# Reading a nanobody interface on a PIN domain

The surface this nanobody covers on its target, a PIN domain-containing protein from Verrucomicrobiota, is made of two helical stretches, neighbouring loops and a short strand. It offers hydrocarbon side chains, charged groups and exposed backbone. All structures and binding effects described here are predicted by computation; none is measured in a laboratory.

Target sequence: MATYLADTNLLLRLADPASPQHPIATQALAGLLARSDEVYLTPQNFIEFWAVATRPVNANGFGWTSERTAKEVAELQERFPLLPDSPEIFTRWQELVKQLPIHGKRVHDARLVAVSQAHAMEHLITFNTSDFVAFGSVVSLIDPHSLVNAPGE

Starting nanobody: QVQLQESGGGLVQAGGSLRLSCAASGNIKHIIWQGWYRQAPGKERELVAGITFFGYTLYADSVKGRFTISRDNAKNTVYLQMNSLKPEDTAVYYCAVKLGYKTAPGEYSGYWGQGTQVTVSS

Residues are numbered sequentially along each chain, without an antibody numbering scheme. Each variant is built on the best design so far and compared with it.

## 1. CDR1 and CDR3

What does H30S + K102R do to the starting design? The modelled interface is essentially unchanged, and neither replacement is kept. The binder's His30 hydrogen-bonds to the target's Glu78, whereas serine only grazes it. Lys102 forms a salt bridge with the target's Glu38, while arginine lies against Pro81 instead. Neither of the original polar contacts appears essential.

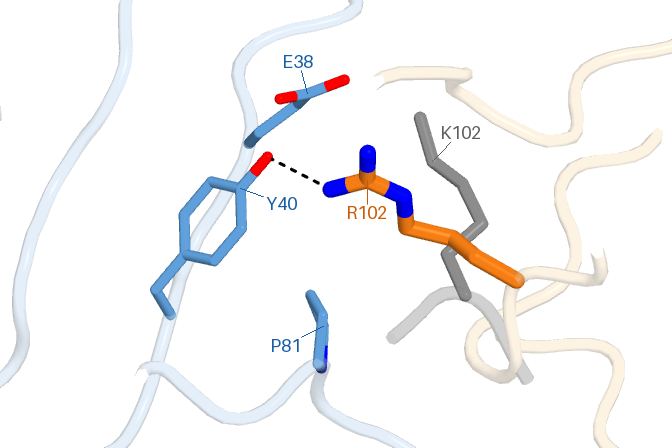
K102R with the target's Glu38, Tyr40 and Pro81; in the close-ups, the old side chain is gray, the new one orange and the target's residues blue. Each close-up shows one of several predicted models, with close polar atoms joined by dashes; the text goes by what most predictions agree on, which may be fewer bonds.

## 2. All three loops

How does I32V + F53L + L58F + Y108W fare? The modelled interface deteriorates sharply, and the starting design stays. The original side chains all touch the target: Ile32 at Leu33 and Arg79, Phe53 at Arg79, Leu58 at Ala30 and Tyr108 at Glu38. The variant cannot be placed reliably, so we cannot read its contacts or blame any single replacement.

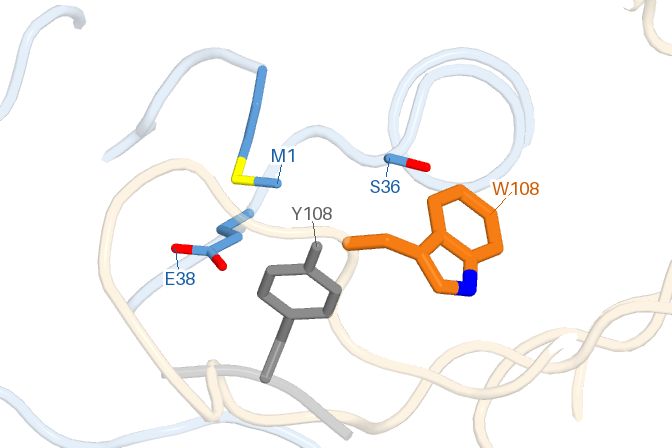
Y108W near the target's Ser36 and Glu38, with the variant laid onto the earlier design's pose.

## 3. CDR2 and CDR3

What happens with Y56F + G106Y? The modelled interface holds level, and the variant is set aside. Like tyrosine, the binder's Phe56 rests against the target's Thr26, Gln27 and Ala30, suggesting that the hydroxyl adds little. At binder position 106, neither glycine nor tyrosine makes lasting contact.

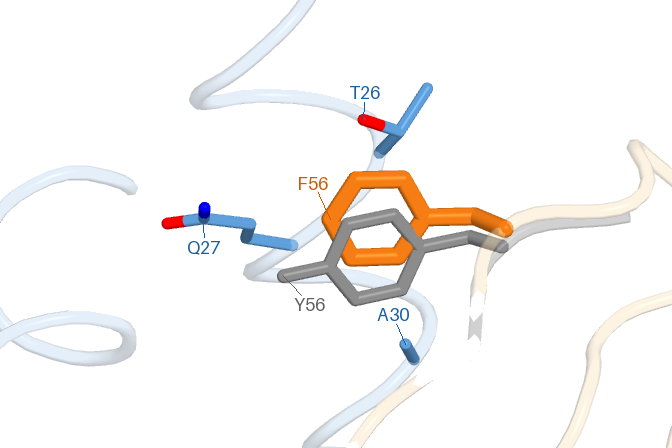
Y56F beside the target's Thr26, Gln27 and Ala30.

## 4. All three loops

And H30S + F53W + E107S + Y108R? The modelled interface improves, and all four replacements are carried forward. Where the binder's Phe53 meets only the target's Arg79, tryptophan also reaches Leu29, Leu33 and Phe80. Burying this hydrophobic patch under a larger ring is the likeliest source of the gain, though it is not tested alone.

The binder's Ser30 still touches the target's Glu78, without histidine's hydrogen bond. Arg108 gives up tyrosine's contact with the target's Glu38, and position 107 has no steady partner before or after.

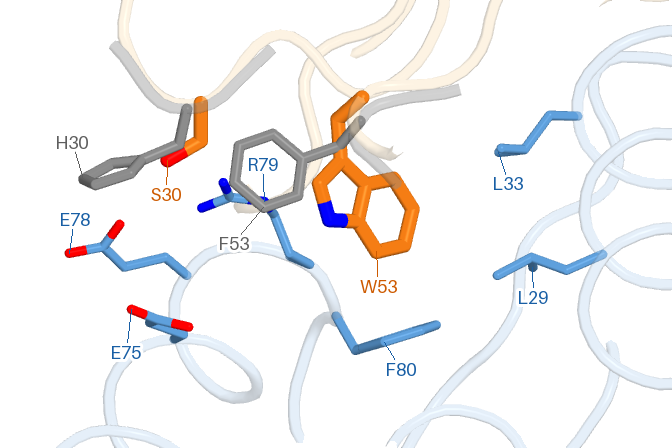
F53W + H30S with the target's Leu29, Leu33, Glu78, Arg79 and Phe80.

## 5. CDR1 and CDR2

Where does W33I + Y56S take us? The modelled interface deteriorates, so variant 4 remains the best design so far. The binder's Ile33 touches the target's Leu33 and Ala34, as tryptophan does. Ser56 meets the target's Thr26 and hydrogen-bonds to Gln27 but loses tyrosine's contact with Ala30, and the binder's Trp53 leaves Leu29. Smaller side chains probably cover the helix less well than the two aromatics.

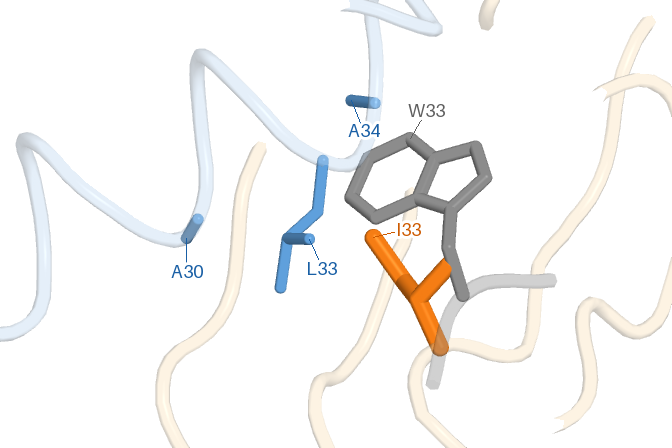
W33I beside the target's Ala30, Leu33 and Ala34.

## 6. CDR2 and CDR3

What follows from W53F + Y56M + L58R + S109R? A large deterioration of the modelled interface, and nothing is kept. Phe53 retains the target's Arg79 and Phe80 but loses Leu29 and Leu33, while Met56 trades Ala30 for Thr26.

Arg58 still meets the target's Ala30, adds Gly31 and hydrogen-bonds to the backbone of Gln27 and Ala150. Arg109 forms a salt bridge with the target's Glu38, which serine only skims. Polar bonds at an exposed edge compete with water, which may be why they fail to offset the lost hydrophobic contact.

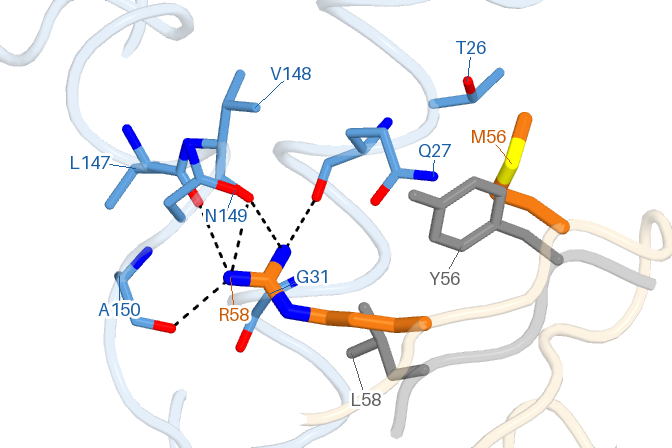
L58R + Y56M with the target's Thr26, Gln27, Gly31 and Ala150.

## 7. CDR1 and CDR3

What is the effect of S30A + K98R? The modelled interface neither improves nor deteriorates appreciably, and variant 4 stays. Alanine at binder position 30 touches the target's Glu78 as serine does. Arg98 keeps lysine's hydrogen bond to the backbone of the target's Asp37, adds one to that of Leu33 and contacts Ser36. The extra bonding brings no evident benefit.

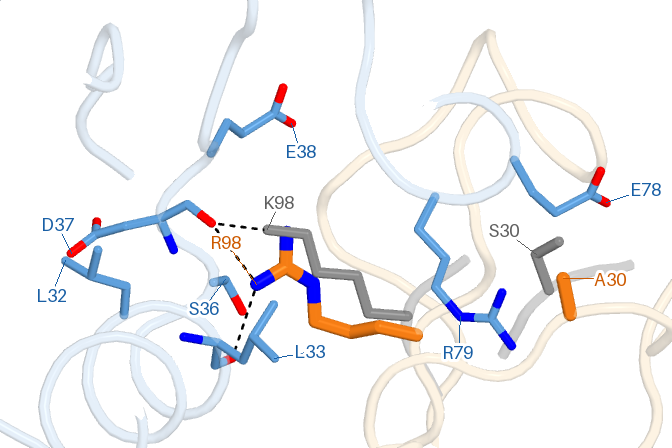
K98R + S30A with the target's Leu33, Ser36, Asp37 and Glu78.

## 8. CDR3

How about G100L + R108W? The modelled interface improves, making this the best design so far. The binder's Gly100 only brushes the target's Glu78, Arg79, Phe80 and Pro81, while leucine settles against them. Arg108 has no steady partner, but tryptophan contacts the target's Leu33, Glu38, Val39, Phe80 and Pro81 and hydrogen-bonds to the backbone of Arg79.

Together they appear to bury a largely nonpolar surface that CDR3 had left underused, and we cannot divide the credit. Nearby, the binder's Lys98 shifts its backbone bonding from the target's Asp37 to Leu33 and Arg35. Trp108 also occurs in variant 2, a reminder that a group's outcome need not apply to each member.

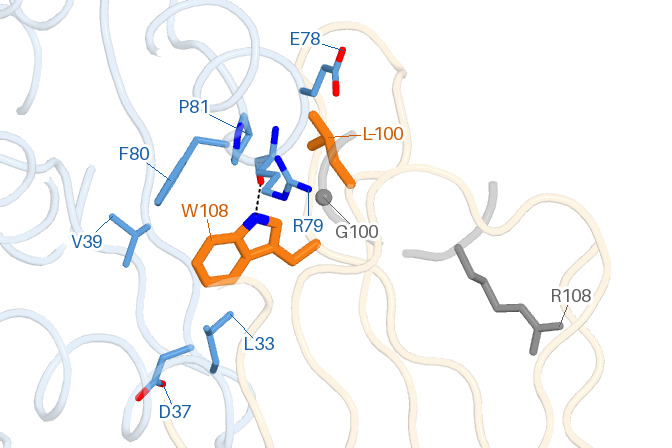
R108W + G100L with the target's Leu33, Val39, Arg79, Phe80 and Pro81, the old binder laid onto the new pose.

## 9. CDR2 and CDR3

What does W53E + K102Y bring? The modelled interface deteriorates severely, and variant 8 stands. Glu53 makes a salt bridge with the target's Arg79 but gives up tryptophan's contacts with Leu29, Leu33 and Phe80. Position 102 goes from faint contact to nothing steady, so suspicion falls on 53. Pairing charges seems a poor exchange for covering that hydrophobic patch.

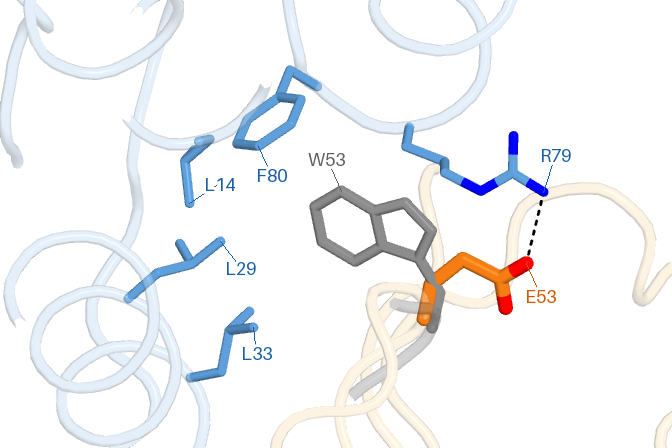
W53E with the target's Leu29, Leu33, Arg79 and Phe80.

## 10. CDR1 and CDR3

How does the design respond to S30M + I32L + K98Y + G106V? Its modelled interface deteriorates, and the replacements are dropped. Met30 exchanges serine's hydrogen bond to the target's Glu78 for nonpolar contact with Glu78 and Arg79. The binder's Leu32 keeps Arg79 but loses Leu33. Tyr98 swaps lysine's backbone bonds for contact with the target's Leu33 and a hydrogen bond to Ser36, and Val106 presses on Pro81, which glycine only grazes.

Meanwhile the binder's Trp108 loses Phe80 and its bond to the Arg79 backbone. Added bulk nearby may be dislodging it.

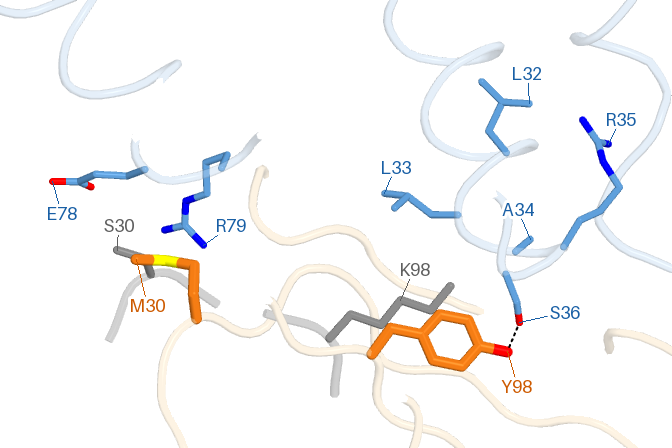
K98Y + S30M with the target's Leu33, Ser36, Glu78 and Arg79.

## 11. All three loops

What comes of I31Y + W33L + L58K + S107Y? The modelled interface deteriorates greatly, leaving variant 8 in place. Beforehand, the binder's Trp33 lies against the target's Leu33 and Ala34, while Ile31, Leu58 and Ser107 touch the target only lightly. The variant has no trustworthy placement, so contacts cannot explain the result. Losing Trp33 is one candidate, consistent with variant 5.

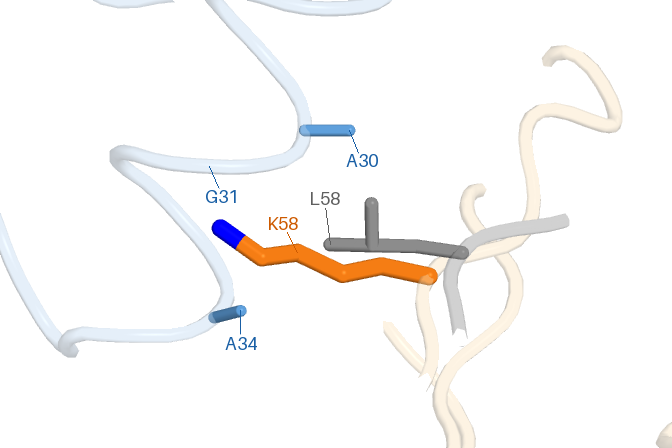
L58K near the target's Ala30, Gly31 and Ala34.

## 12. CDR1 and CDR3

What do we get from I32V + K98I? An improvement in the modelled interface, and both replacements are adopted. Ile98 gives up lysine's hydrogen bonds to the backbone of the target's Leu33 and Arg35 and sits against Leu33 instead. Val32 keeps the target's Arg79 but loses Leu33, and the backbone of the binder's Ile31 gains a hydrogen bond to Arg79.

A compact hydrocarbon at 98 may suit these nonpolar surroundings better than a charge or a bulky ring, although the two replacements are not separated.

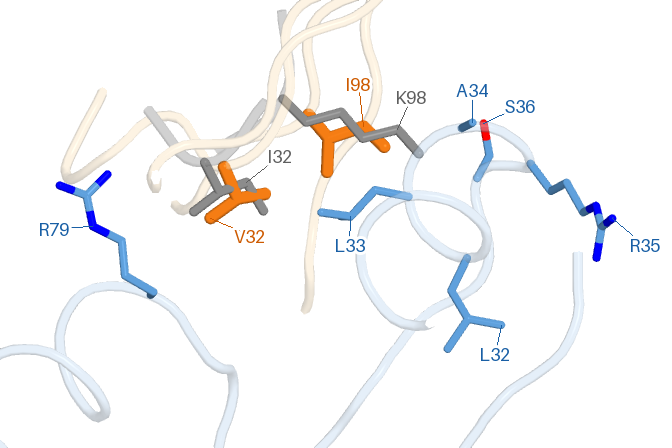
K98I + I32V with the target's Leu33, Arg35 and Arg79.

## 13. CDR2 and CDR3

And T52D + S107T? Here the modelled interface deteriorates, so variant 12 remains the best design so far. The binder's Thr52 rests on the target's Ala30, while aspartate hardly meets it, and neighbouring Phe54 loses the target's Thr26. Position 107 skims Pro81 either way. The probable cost is a carboxylate facing a nonpolar stretch of helix with no compensating charge.

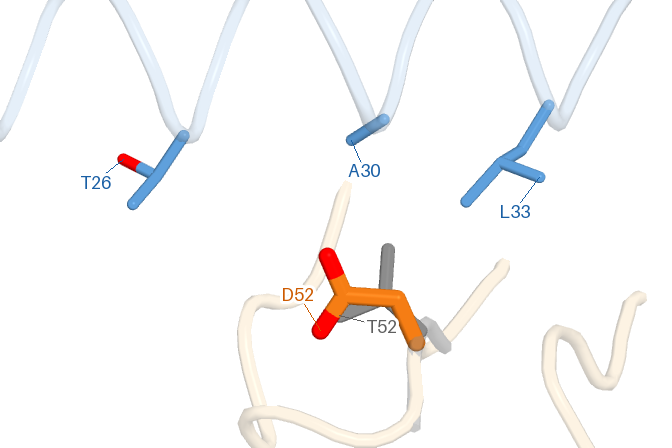
T52D beside the target's Thr26, Ala30 and Leu33.

## 14. CDR1 and CDR3

What difference does I31V + K102R make? Very little: the modelled interface is comparable, and neither is retained. Binder position 31 bonds to the target's Arg79 through its backbone, which valine supplies as well as isoleucine. Arg102 reaches the backbone of the target's Gln77, where lysine has no lasting contact, without apparent gain.

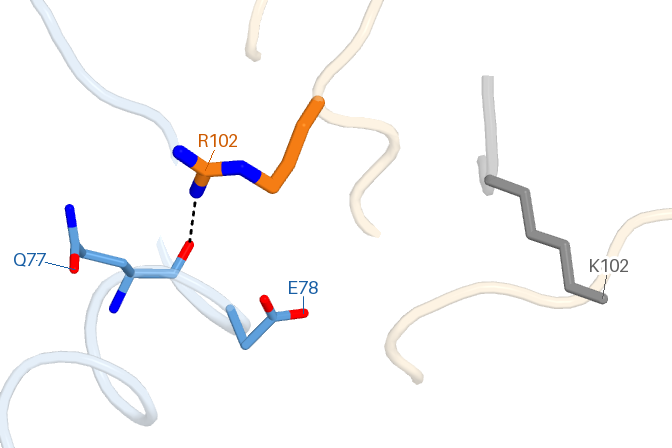
K102R near the target's Gln77 and Glu78, the old binder laid onto the new pose.

## 15. All three loops

Where does I31L + V32A + Y56F + G106L lead? To a steep deterioration of the modelled interface, so variant 12 stays. Leu31 loses the backbone hydrogen bond to the target's Arg79, and Ala32 loses valine's contact with that same residue. Phe56 keeps the target's Gln27 and Ala30 and adds Thr26, while Leu106, like glycine, scarcely reaches the target. Since Y56F is tolerated in variant 3, the loosened hold of CDR1 on Arg79 is the likelier cause.

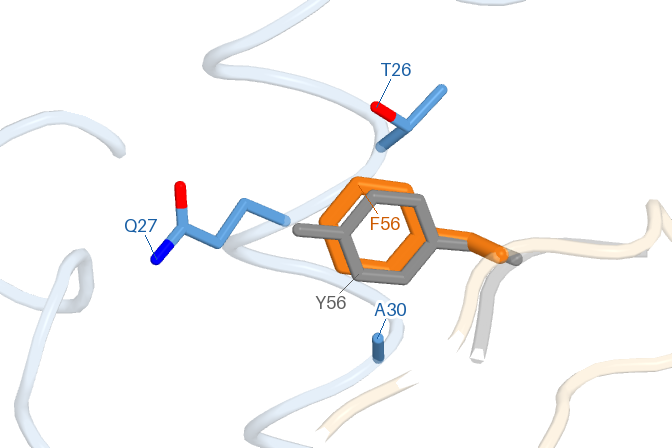
Y56F with the target's Thr26, Gln27 and Ala30.

## 16. CDR2

What does T52V + Y56F change? The modelled interface stays about the same, and the variant is not adopted. Val52, shaped like threonine, keeps the target's Ala30 and adds Leu33. Phe56 again keeps Gln27 and Ala30 and adds Thr26. Both hydroxyls seem dispensable, which supports charge as the problem with Asp52.

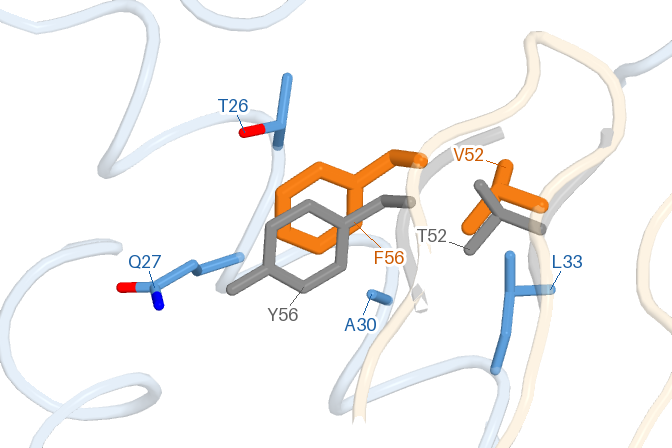
Y56F + T52V with the target's Thr26, Gln27, Ala30 and Leu33.

## The resulting design

Variant 12 is the best overall, differing from the start by H30S + I32V + F53W + K98I + G100L + E107S + Y108W. Its modelled interface is greatly improved and is predicted with confidence.

Final nanobody: QVQLQESGGGLVQAGGSLRLSCAASGNIKSIVWQGWYRQAPGKERELVAGITWFGYTLYADSVKGRFTISRDNAKNTVYLQMNSLKPEDTAVYYCAVILLYKTAPGSWSGYWGQGTQVTVSS

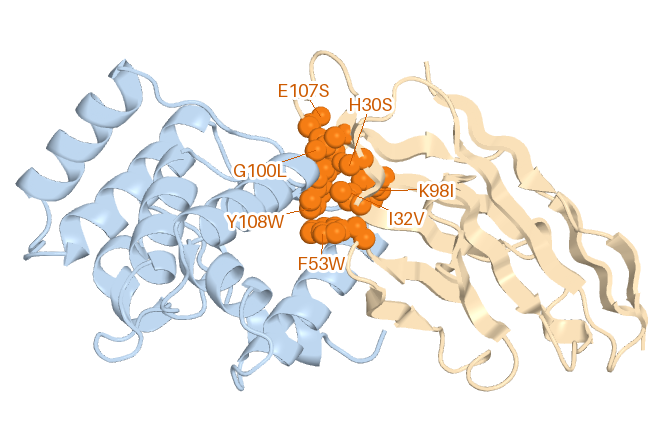
The whole final complex, with the target pale blue, the binder pale orange and side chains that differ from the start as orange spheres.

## What does this target want from a binder?

The predictions favor hydrophobic cover over the target's Leu29, Leu33, Phe80 and Pro81, extending onto Arg79. Tryptophans at binder positions 53 and 108, leucine at 100 and isoleucine at 98 provide it.

Along the target's helix from Thr26 to Ala34, they favor keeping the binder's Trp33, an aromatic at 56 and a small uncharged side chain at 52. Phe54 and Leu58 complete that face, with framework Leu47 touching the target's Ala34 and Tyr37 bonding to its backbone. Beside the target's Arg79, the binder's branched Ile31 and Val32 fit well, and valine also serves at 31.

The predictions disfavor shrinking the aromatics at binder positions 33, 53 and 56, placing acids at 52 or 53, and loosening CDR1 from Arg79, though each lesson comes from combined replacements. Extra salt bridges and hydrogen bonds around the rim show no predicted benefit, particularly when they come at the expense of hydrophobic cover.